Designing a minibinder against a Streptomyces SDR oxidoreductase

The target is an NAD(P)-dependent oxidoreductase of the SDR family from Streptomyces, possibly just one domain of it.

Target sequence: MLARGRGAVVNVASTLAFAGSLPPDPLPVRAVYGGTKGYVVTFSRNLAAELDGAPVRVQVLCPGLTATEFHLTQGQDPVAGDGARVHDDGGMPVEDVVTASLRALETGEVVCVPGLVDGEAVDRIAAAEFGLRSSSTSTLAPRYQNPAQQ

The starting binder has 63 residues: DDDDDDDRRRRSRVRAVMVSSNGGMPSVVIEEDDPDDDEERRRQRRELRKQYIKPLKVILKFL

The predicted pose of the binder on its target:
């Protein structure tokens, strides 16, 4: 469906996809939600690699707290304020999430985390992941072997 | 009528729509035609941004 241009698929996850190493505060009951979003991240990274060179880009968008995700689900919403309320600290405006997503599509970032200040953090995760896979063998690791067999 | 067709064609040169996959993985699918020049490219970006906000708000509301 891209005979005359290019496309993109943006799968929406969450920063909670990366929360497995965090203590339970402030969101203590997150196993199902975080697991679901972790699936989206892994699926999207694999799909992006499978489609490398095609005219379809794949992004996984990992927003954190957003004004829509947190405050609007409570039903009491502030207002027609449209970011004009400078005291609203309830999360990133959806417009800023869109800005990050579109910029990441232009730069080729597969994993887009709009609030992430350290632009290299995702690369460090990928490097650690590669190291984990590269150091795995089909031989039982020594730390799991019976000491009497040493 | 004629000018309206050209405007509709230009507005439809980019699309952003929500897709709800089976299995509950919410997504936005984006389609972009190749722009003829830099002015068209900037127009496409503004239009894409406008079209992207609504589906993303919907996705984030149900997360």
């Amino acid at each position: 469906m891209l005979a005359r241009g290019r496309g993109a698929v943006v799968n929406v996850a969450s920063t909670l996809a990366f929360a497995g190493s965090l203590p339970p505060d402030p969101l203590p009951v997150r196993a199902v939600y975080g697991g679901t979003k972790g699936y989206v991240v892994t699926f999207s990274r694999n799909l992006a690699a499978e489609l490398d060179g095609a005219p379809v880009r794949v992004q996984v968008l990992c927003p954190g707290l957003t004004a829509t995700e947190f405050h609007l689900t409570q039903g009491q919403d502030p207002v027609a304020g449209d970011g004009a309320r400078v005291h609203d600290d309830g999360g990133m405006p959806v417009e800023d999430v869109v800005t990050a997503s579109l910029r990441a599509l232009e730069t080729g970032e597969v994993v887009c985390v709009p609030g992430l200040v350290d632009g290299e953090a995702v690369d460090r995760i990928a490097a650690a992941e590669f190291g984990l896979r590269s150091s795995s063998t089909s031989t039982l690791a020594p730390r799991y072997q019976n000491p009497a067999q040493q | 009528d004629d000018d309206d067709d050209d405007d509709r064609r230009r507005r439809s040169r980019v699309r952003a729509v929500m897709v709800s996959s089976n299995g509950g993985m919410p997504s936005v699918v984006i389609e972009e035609d190749d722009p003829d020049d830099d002015e068209e490219r900037r127009r496409q970006r503004r239009e894409l941004r406008k079209q992207y906000i609504k589906p993303l708000k919907v996705i984030l509301k149900f997360l």

The site has two parts. A target strand running from Arg6 to Val12 pairs with the binder's second strand, while a largely hydrophobic helical face, including target Val94, Val98 and Leu102, meets the binder's second helix. Nothing here has been tested at the bench: the structures and all effects on binding are model predictions. Each round mutates the current lead, the best binder so far.

Round 1. Y52I with K57E is expected to leave affinity about the same, so the starting design stays. The binder's helical Tyr52 hydrogen-bonds to target Ser101, and isoleucine gives that up while still resting against target Val98 and Leu102. Position 57 touches target Val94 with either charge. Nonpolar contact may be what matters here.

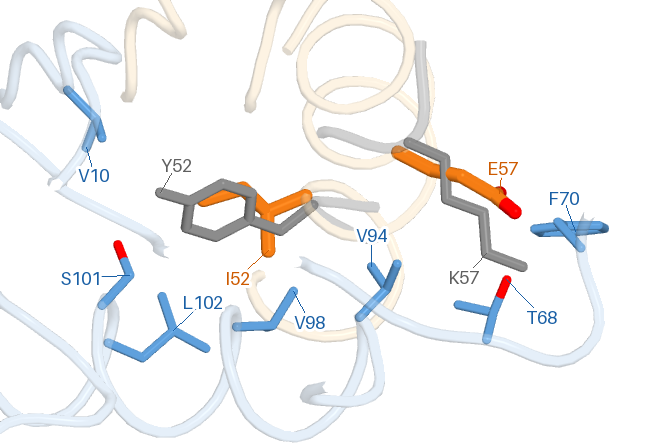
Y52I and K57E near target Val94, Val98, Ser101 and Leu102, with old side chains gray, new ones orange and target residues blue. Each close-up shows one of several predicted models, with close polar atoms joined by dashes; only those that persist from model to model count as bonds in the text.

Round 2. R45M and L60G together make little difference to predicted affinity and are not kept. In the binder helix, methionine trades Arg45's salt bridge to target Glu106 for contact with target Leu102. Glycine gives up Leu60's packing against target Thr66 and Thr68. Neither original contact looks essential, though a gain could be masking a loss.

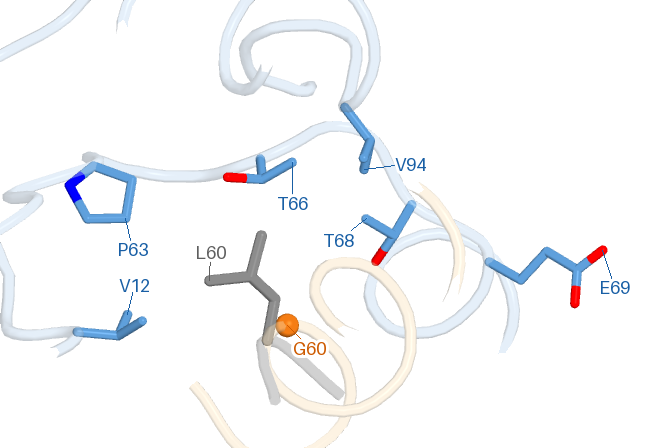
L60G near target Thr66 and Thr68.

Round 3. Pairing K57M with L60R is expected to reduce affinity. Binder Met57 still meets target Val94, but Arg60 only grazes the surface that leucine occupied, and binder Ile53 loses target Val98. Since glycine was tolerated at 60, the cost may come from introducing a bulky charge without a partner.

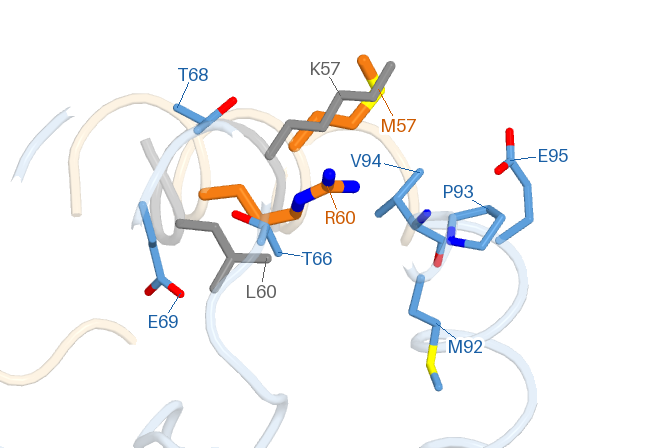
L60R and K57M near target Thr66, Met92, Pro93 and Val94.

Round 4. V28I plus L63Q is expected to enhance affinity, and this variant becomes the current lead. At the binder's C-terminus, Leu63 made only faint contact. Glutamine's amide can donate and accept hydrogen bonds, and Gln63 bonds to target Tyr33, Lys37 and the backbone of Ala13. In the strand, binder Ile28 keeps valine's backbone bond to target Val10. The new polar contacts are a plausible source of the gain, but either mutation could contribute.

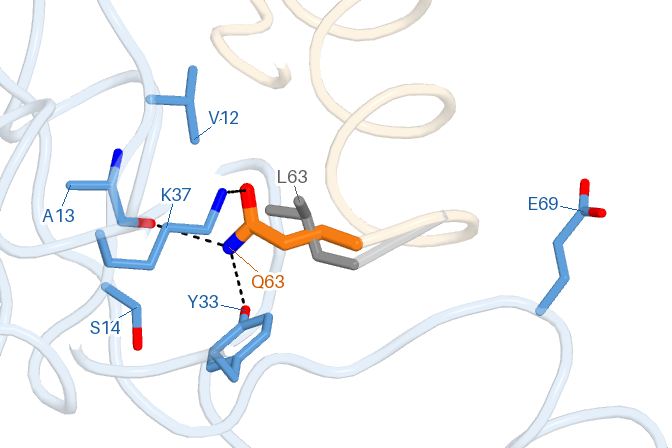
L63Q among target Ala13, Tyr33 and Lys37.

Round 5. Predicted affinity falls with R11D and L60N. Position 11, in the binder's first helix, has no lasting target contact before or after. Asn60 loses leucine's contact with target Thr66, and binder Gln63 loses its bond to target Ala13 and its packing against Tyr33 and Lys37. A polar residue at 60 may unsettle the nearby terminus.

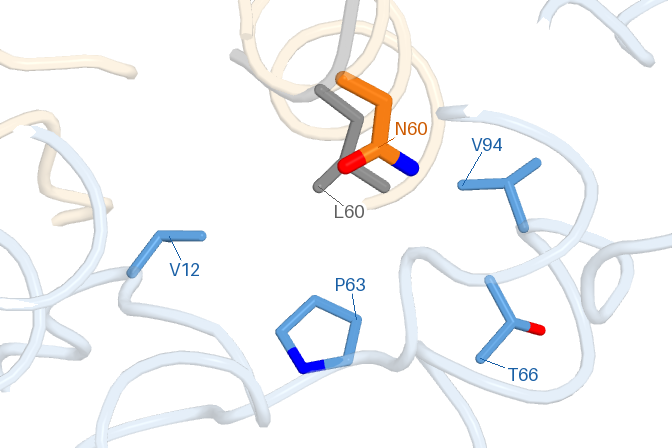
L60N near target Thr66 and Val94.

Round 6. R45N and Q63I are expected to reduce affinity. Binder Asn45 reaches target Glu106 with a hydrogen bond in place of the salt bridge. Ile63, whose side chain cannot hydrogen-bond, merely brushes target Ala13, Tyr33 and Lys37, much as leucine did. Because round 2 tolerated losing the salt bridge, position 63 is the likelier cause.

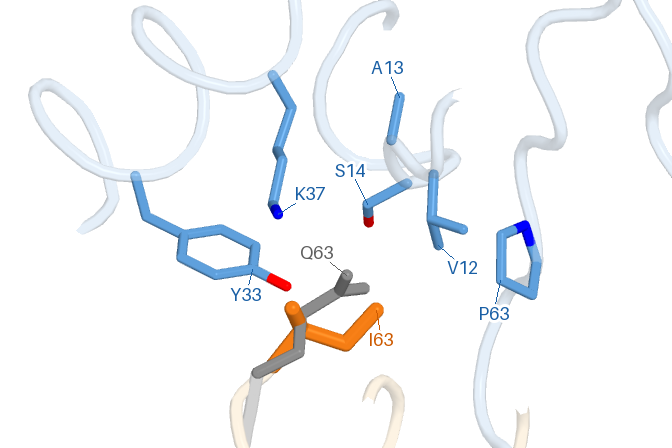
Q63I among target Ala13, Tyr33 and Lys37.

Round 7. With V29L and K57R, expected affinity is essentially unchanged, and the lead stands. Binder strand position 29 only skims the target either way. Arg57 keeps lysine's contact with target Val94 and adds a salt bridge to target Glu95. Exposed ion pairs compete with water, which may explain why no benefit shows.

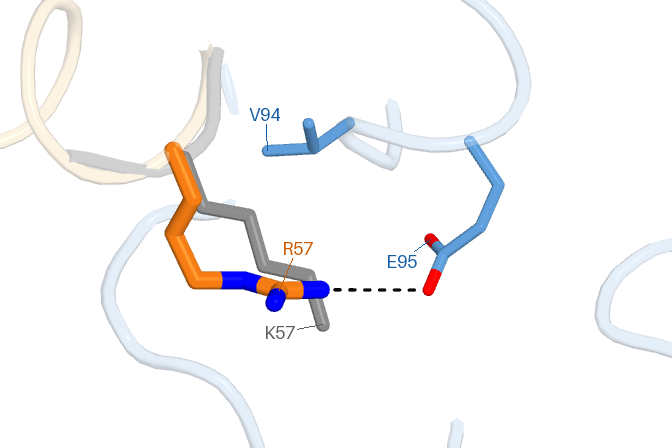
K57R beside target Val94 and Glu95.

Round 8. I30G with E32Q is expected to reduce affinity sharply. No reliable bound structure emerges, so the lead's strand contacts are the only guide. Binder Ile30 bonds to the backbone of target Ala8 and packs against it, while Glu32 forms salt bridges with target Arg6 and Arg57. Glycine removes a side chain and tends to loosen strands, and glutamine removes the charge. Both could contribute.

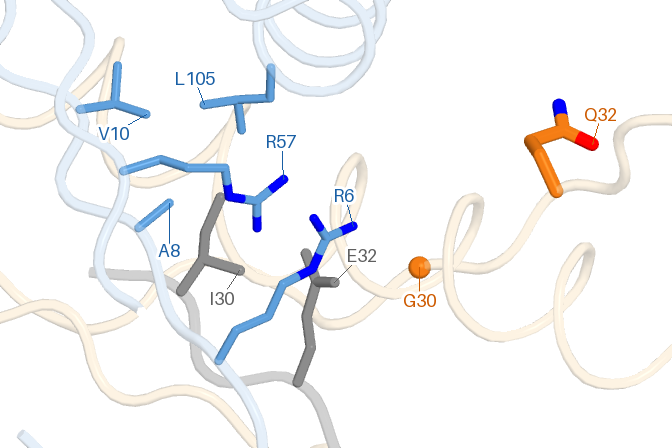
E32Q and I30G overlaid on the lead's pose, near target Arg6, Ala8 and Arg57.

Round 9. Next come S27H and I28L, which lower predicted affinity. Binder His27 lies against target Val9 and Asn11 but lacks serine's hydrogen bond to Asn11. Leu28 retains the backbone bond to target Val10, yet binder Pro26 loses its bond to target Val12. The pairing may fray because histidine is bulky, or because leucine favors strands less than beta-branched isoleucine does.

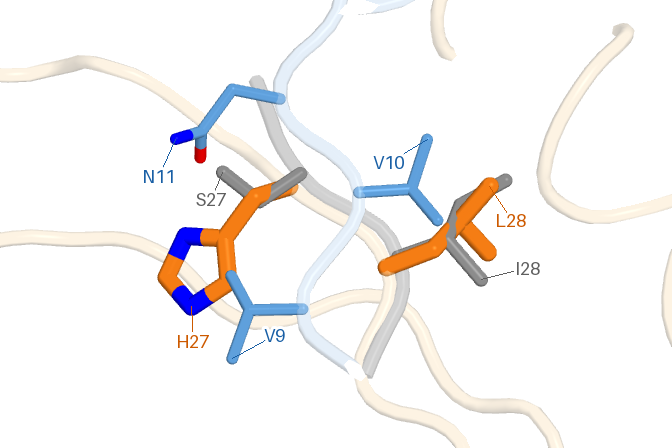
S27H and I28L along target Val9, Val10 and Asn11.

Round 10. I28M combined with E31A is also expected to reduce affinity. Binder Met28 preserves the backbone bond to target Val10, while Ala31, further along the strand, loses glutamate's contact with target Leu2. That loss may matter, as may the missing beta branch at 28, but the contacts do not settle it.

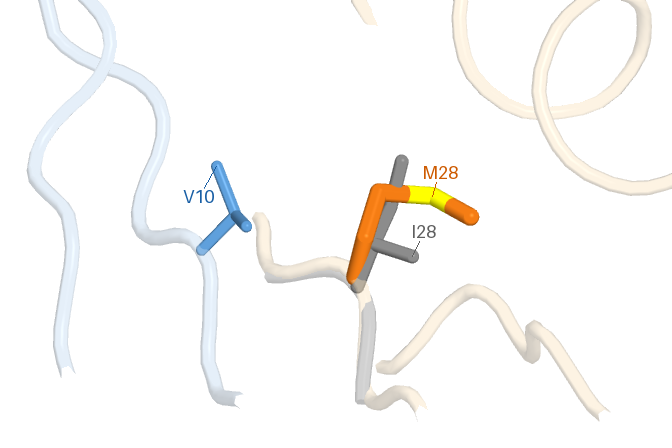
I28M beside target Val10.

Round 11. P26L and D33A are expected to enhance affinity, and both carry forward into a new lead. Binder Leu26 keeps proline's backbone bond to target Val12, and Ala33, like aspartate, hardly touches the target. Binder Asp34 gains packing against target Arg4, while Gln63 loses its bond to target Tyr33. These shifts explain little. Proline lacks a backbone NH and fits strands poorly, so replacing it may steady the binder's strand.

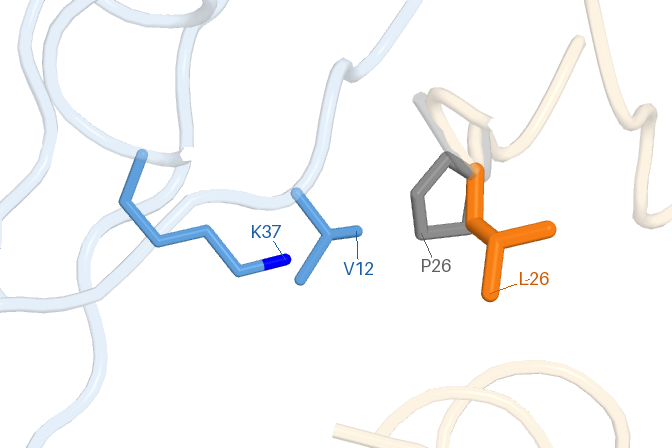
P26L near target Val12 and Lys37.

Round 12. A large drop in predicted affinity follows I28L and E32S. Both binder positions keep their backbone bonds, but short, neutral Ser32 loses glutamate's packing against target Arg6 and its salt bridges to Arg6 and Arg57. Binder Asp34 also slips off target Arg4. The lost charge pairing probably matters, and Leu28 may add to the cost.

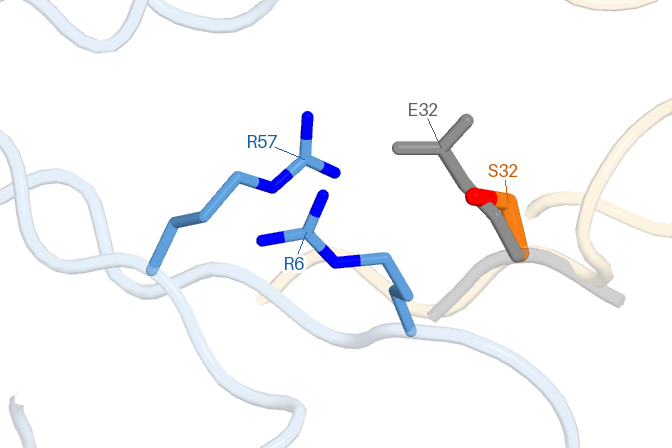
E32S beside target Arg6 and Arg57.

Round 13. D5V together with E32L is expected to reduce affinity. Position 5, in the binder's first helix, makes no persistent target contact in either form. Leu32 holds the backbone bond to target Arg6 but forfeits both salt bridges. With Ile28 intact this time, the result strengthens the case for an acid facing the two target arginines.

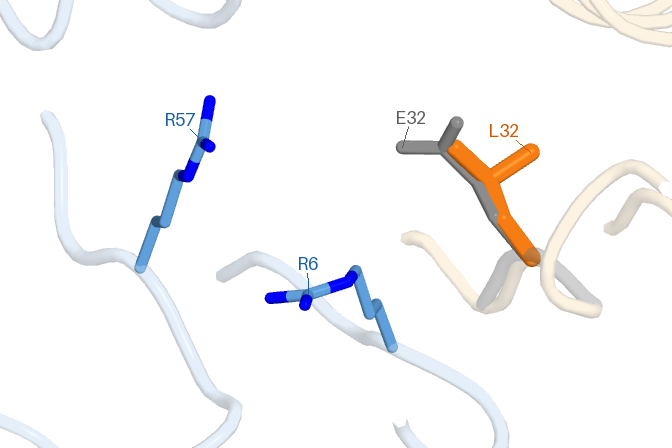
E32L beside target Arg6 and Arg57.

Round 14. Y52M and L56Q are expected to reduce affinity greatly, and the complex can no longer be modelled with confidence. In the lead, binder Tyr52 covers target Val98, Ser101 and Leu102, while Leu56 nestles against target Leu61, Val94 and Val97. Isoleucine was tolerated at 52, so suspicion falls mainly on Gln56, which would put a polar amide in a greasy patch.

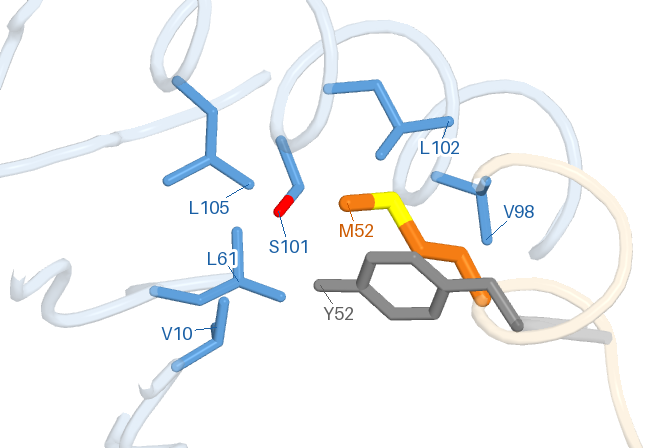
Y52M overlaid on the lead's pose, near target Val98, Ser101 and Leu102.

Round 15. The pair M25T and L60S weakens predicted binding. The binder's long Met25 spans target Asn11, Val40 and Phe43, whereas threonine reaches only Val40. Ser60 touches target Thr68 instead of Thr66, and binder Gln63 loses its hold on target Lys37. Less hydrophobic coverage at 25 and a disturbed terminus are both plausible causes.

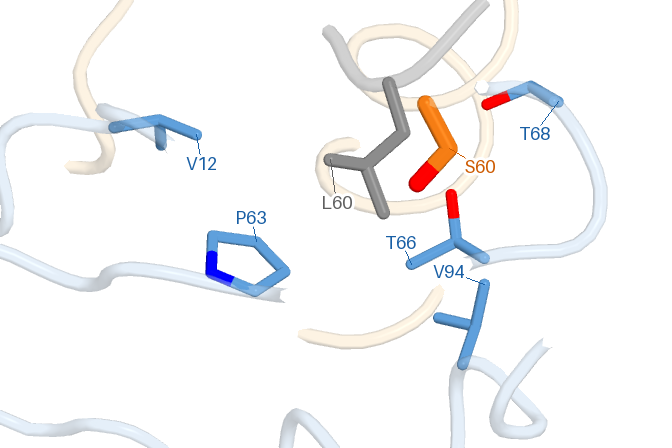
L60S near target Thr66 and Thr68.

Round 16. For I28A with V29F, the expected reduction in affinity is large. Binder Phe29 gains packing against target Val9, and Ala28 keeps the backbone bond to target Val10. Further along, however, binder Ile30 and Asp34 lose their packing against target Ala8 and Arg4. Replacing two beta-branched residues at once may destabilize the strand.

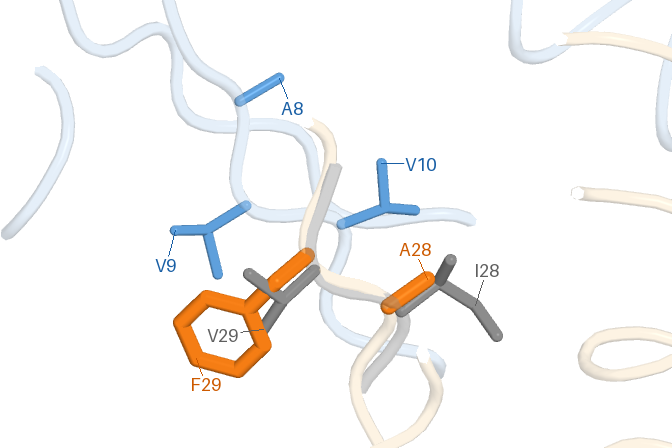
I28A and V29F along target Ala8, Val9 and Val10.

Round 17. I30Q and K57I are expected to reduce affinity severely, leaving no trustworthy bound structure. In the lead, binder Ile30 packs against target Ala8, and Lys57 against target Val94. Position 57 has tolerated other changes, though isoleucine is untested alone. As in round 8, losing a hydrophobic, strand-favoring residue at 30 is a likely cause.

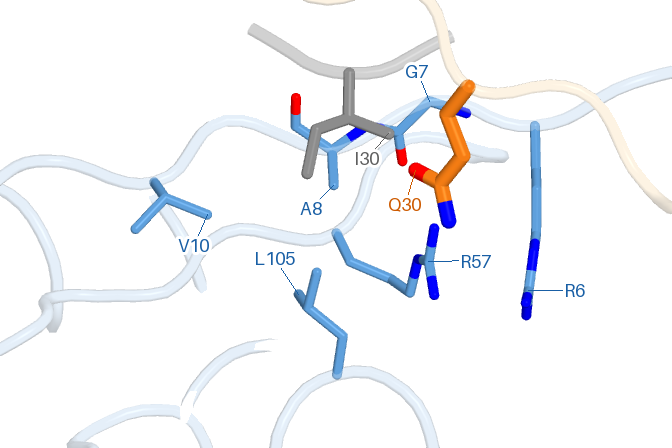
I30Q overlaid on the lead's pose, near target Ala8, Val10 and Leu105.

The best design overall is the lead from round 11, carrying P26L, V28I, D33A and L63Q. It is predicted to bind far better than the starting design, with a confidently modelled interface.

Final sequence: DDDDDDDRRRRSRVRAVMVSSNGGMLSIVIEEADPDDDEERRRQRRELRKQYIKPLKVILKFQ

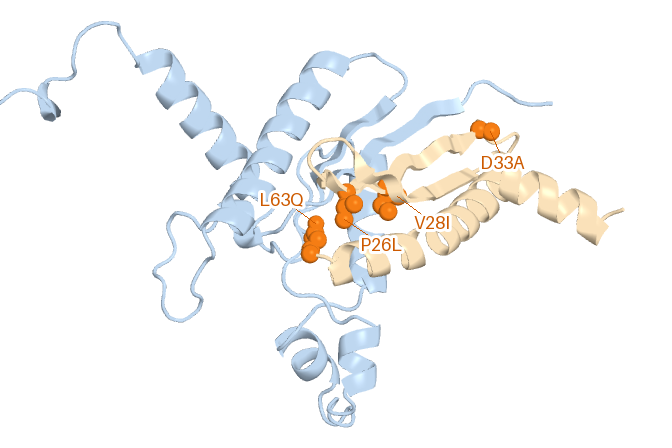
The final complex, with the target pale blue, the binder pale orange and the side chains changed from the start as orange spheres.

What does this target want? Because the mutations came in pairs, preferences at single positions are inferences. The predictions favor a well-formed binder strand along target Arg6 to Val12, with leucine rather than proline at 26, isoleucine at 28 and 30, and a glutamate at 32 facing target Arg6 and Arg57. They also support keeping the long, hydrophobic Met25 against target Val40 and Phe43, and the small Ser27 beside target Asn11.

On the binder helix, they favor hydrophobic side chains at 52 and especially 56, covering the face around target Val94 and Val98. Positions 45 and 57 appear more forgiving. At the C-terminus, glutamine is favored for its hydrogen bonds to target Ala13 and Lys37. The changes to avoid, by these predictions, are removing the acid at 32, losing the beta branch at 28 or 30, placing polar side chains at 56 or 60, and putting a hydrophobic one at 63.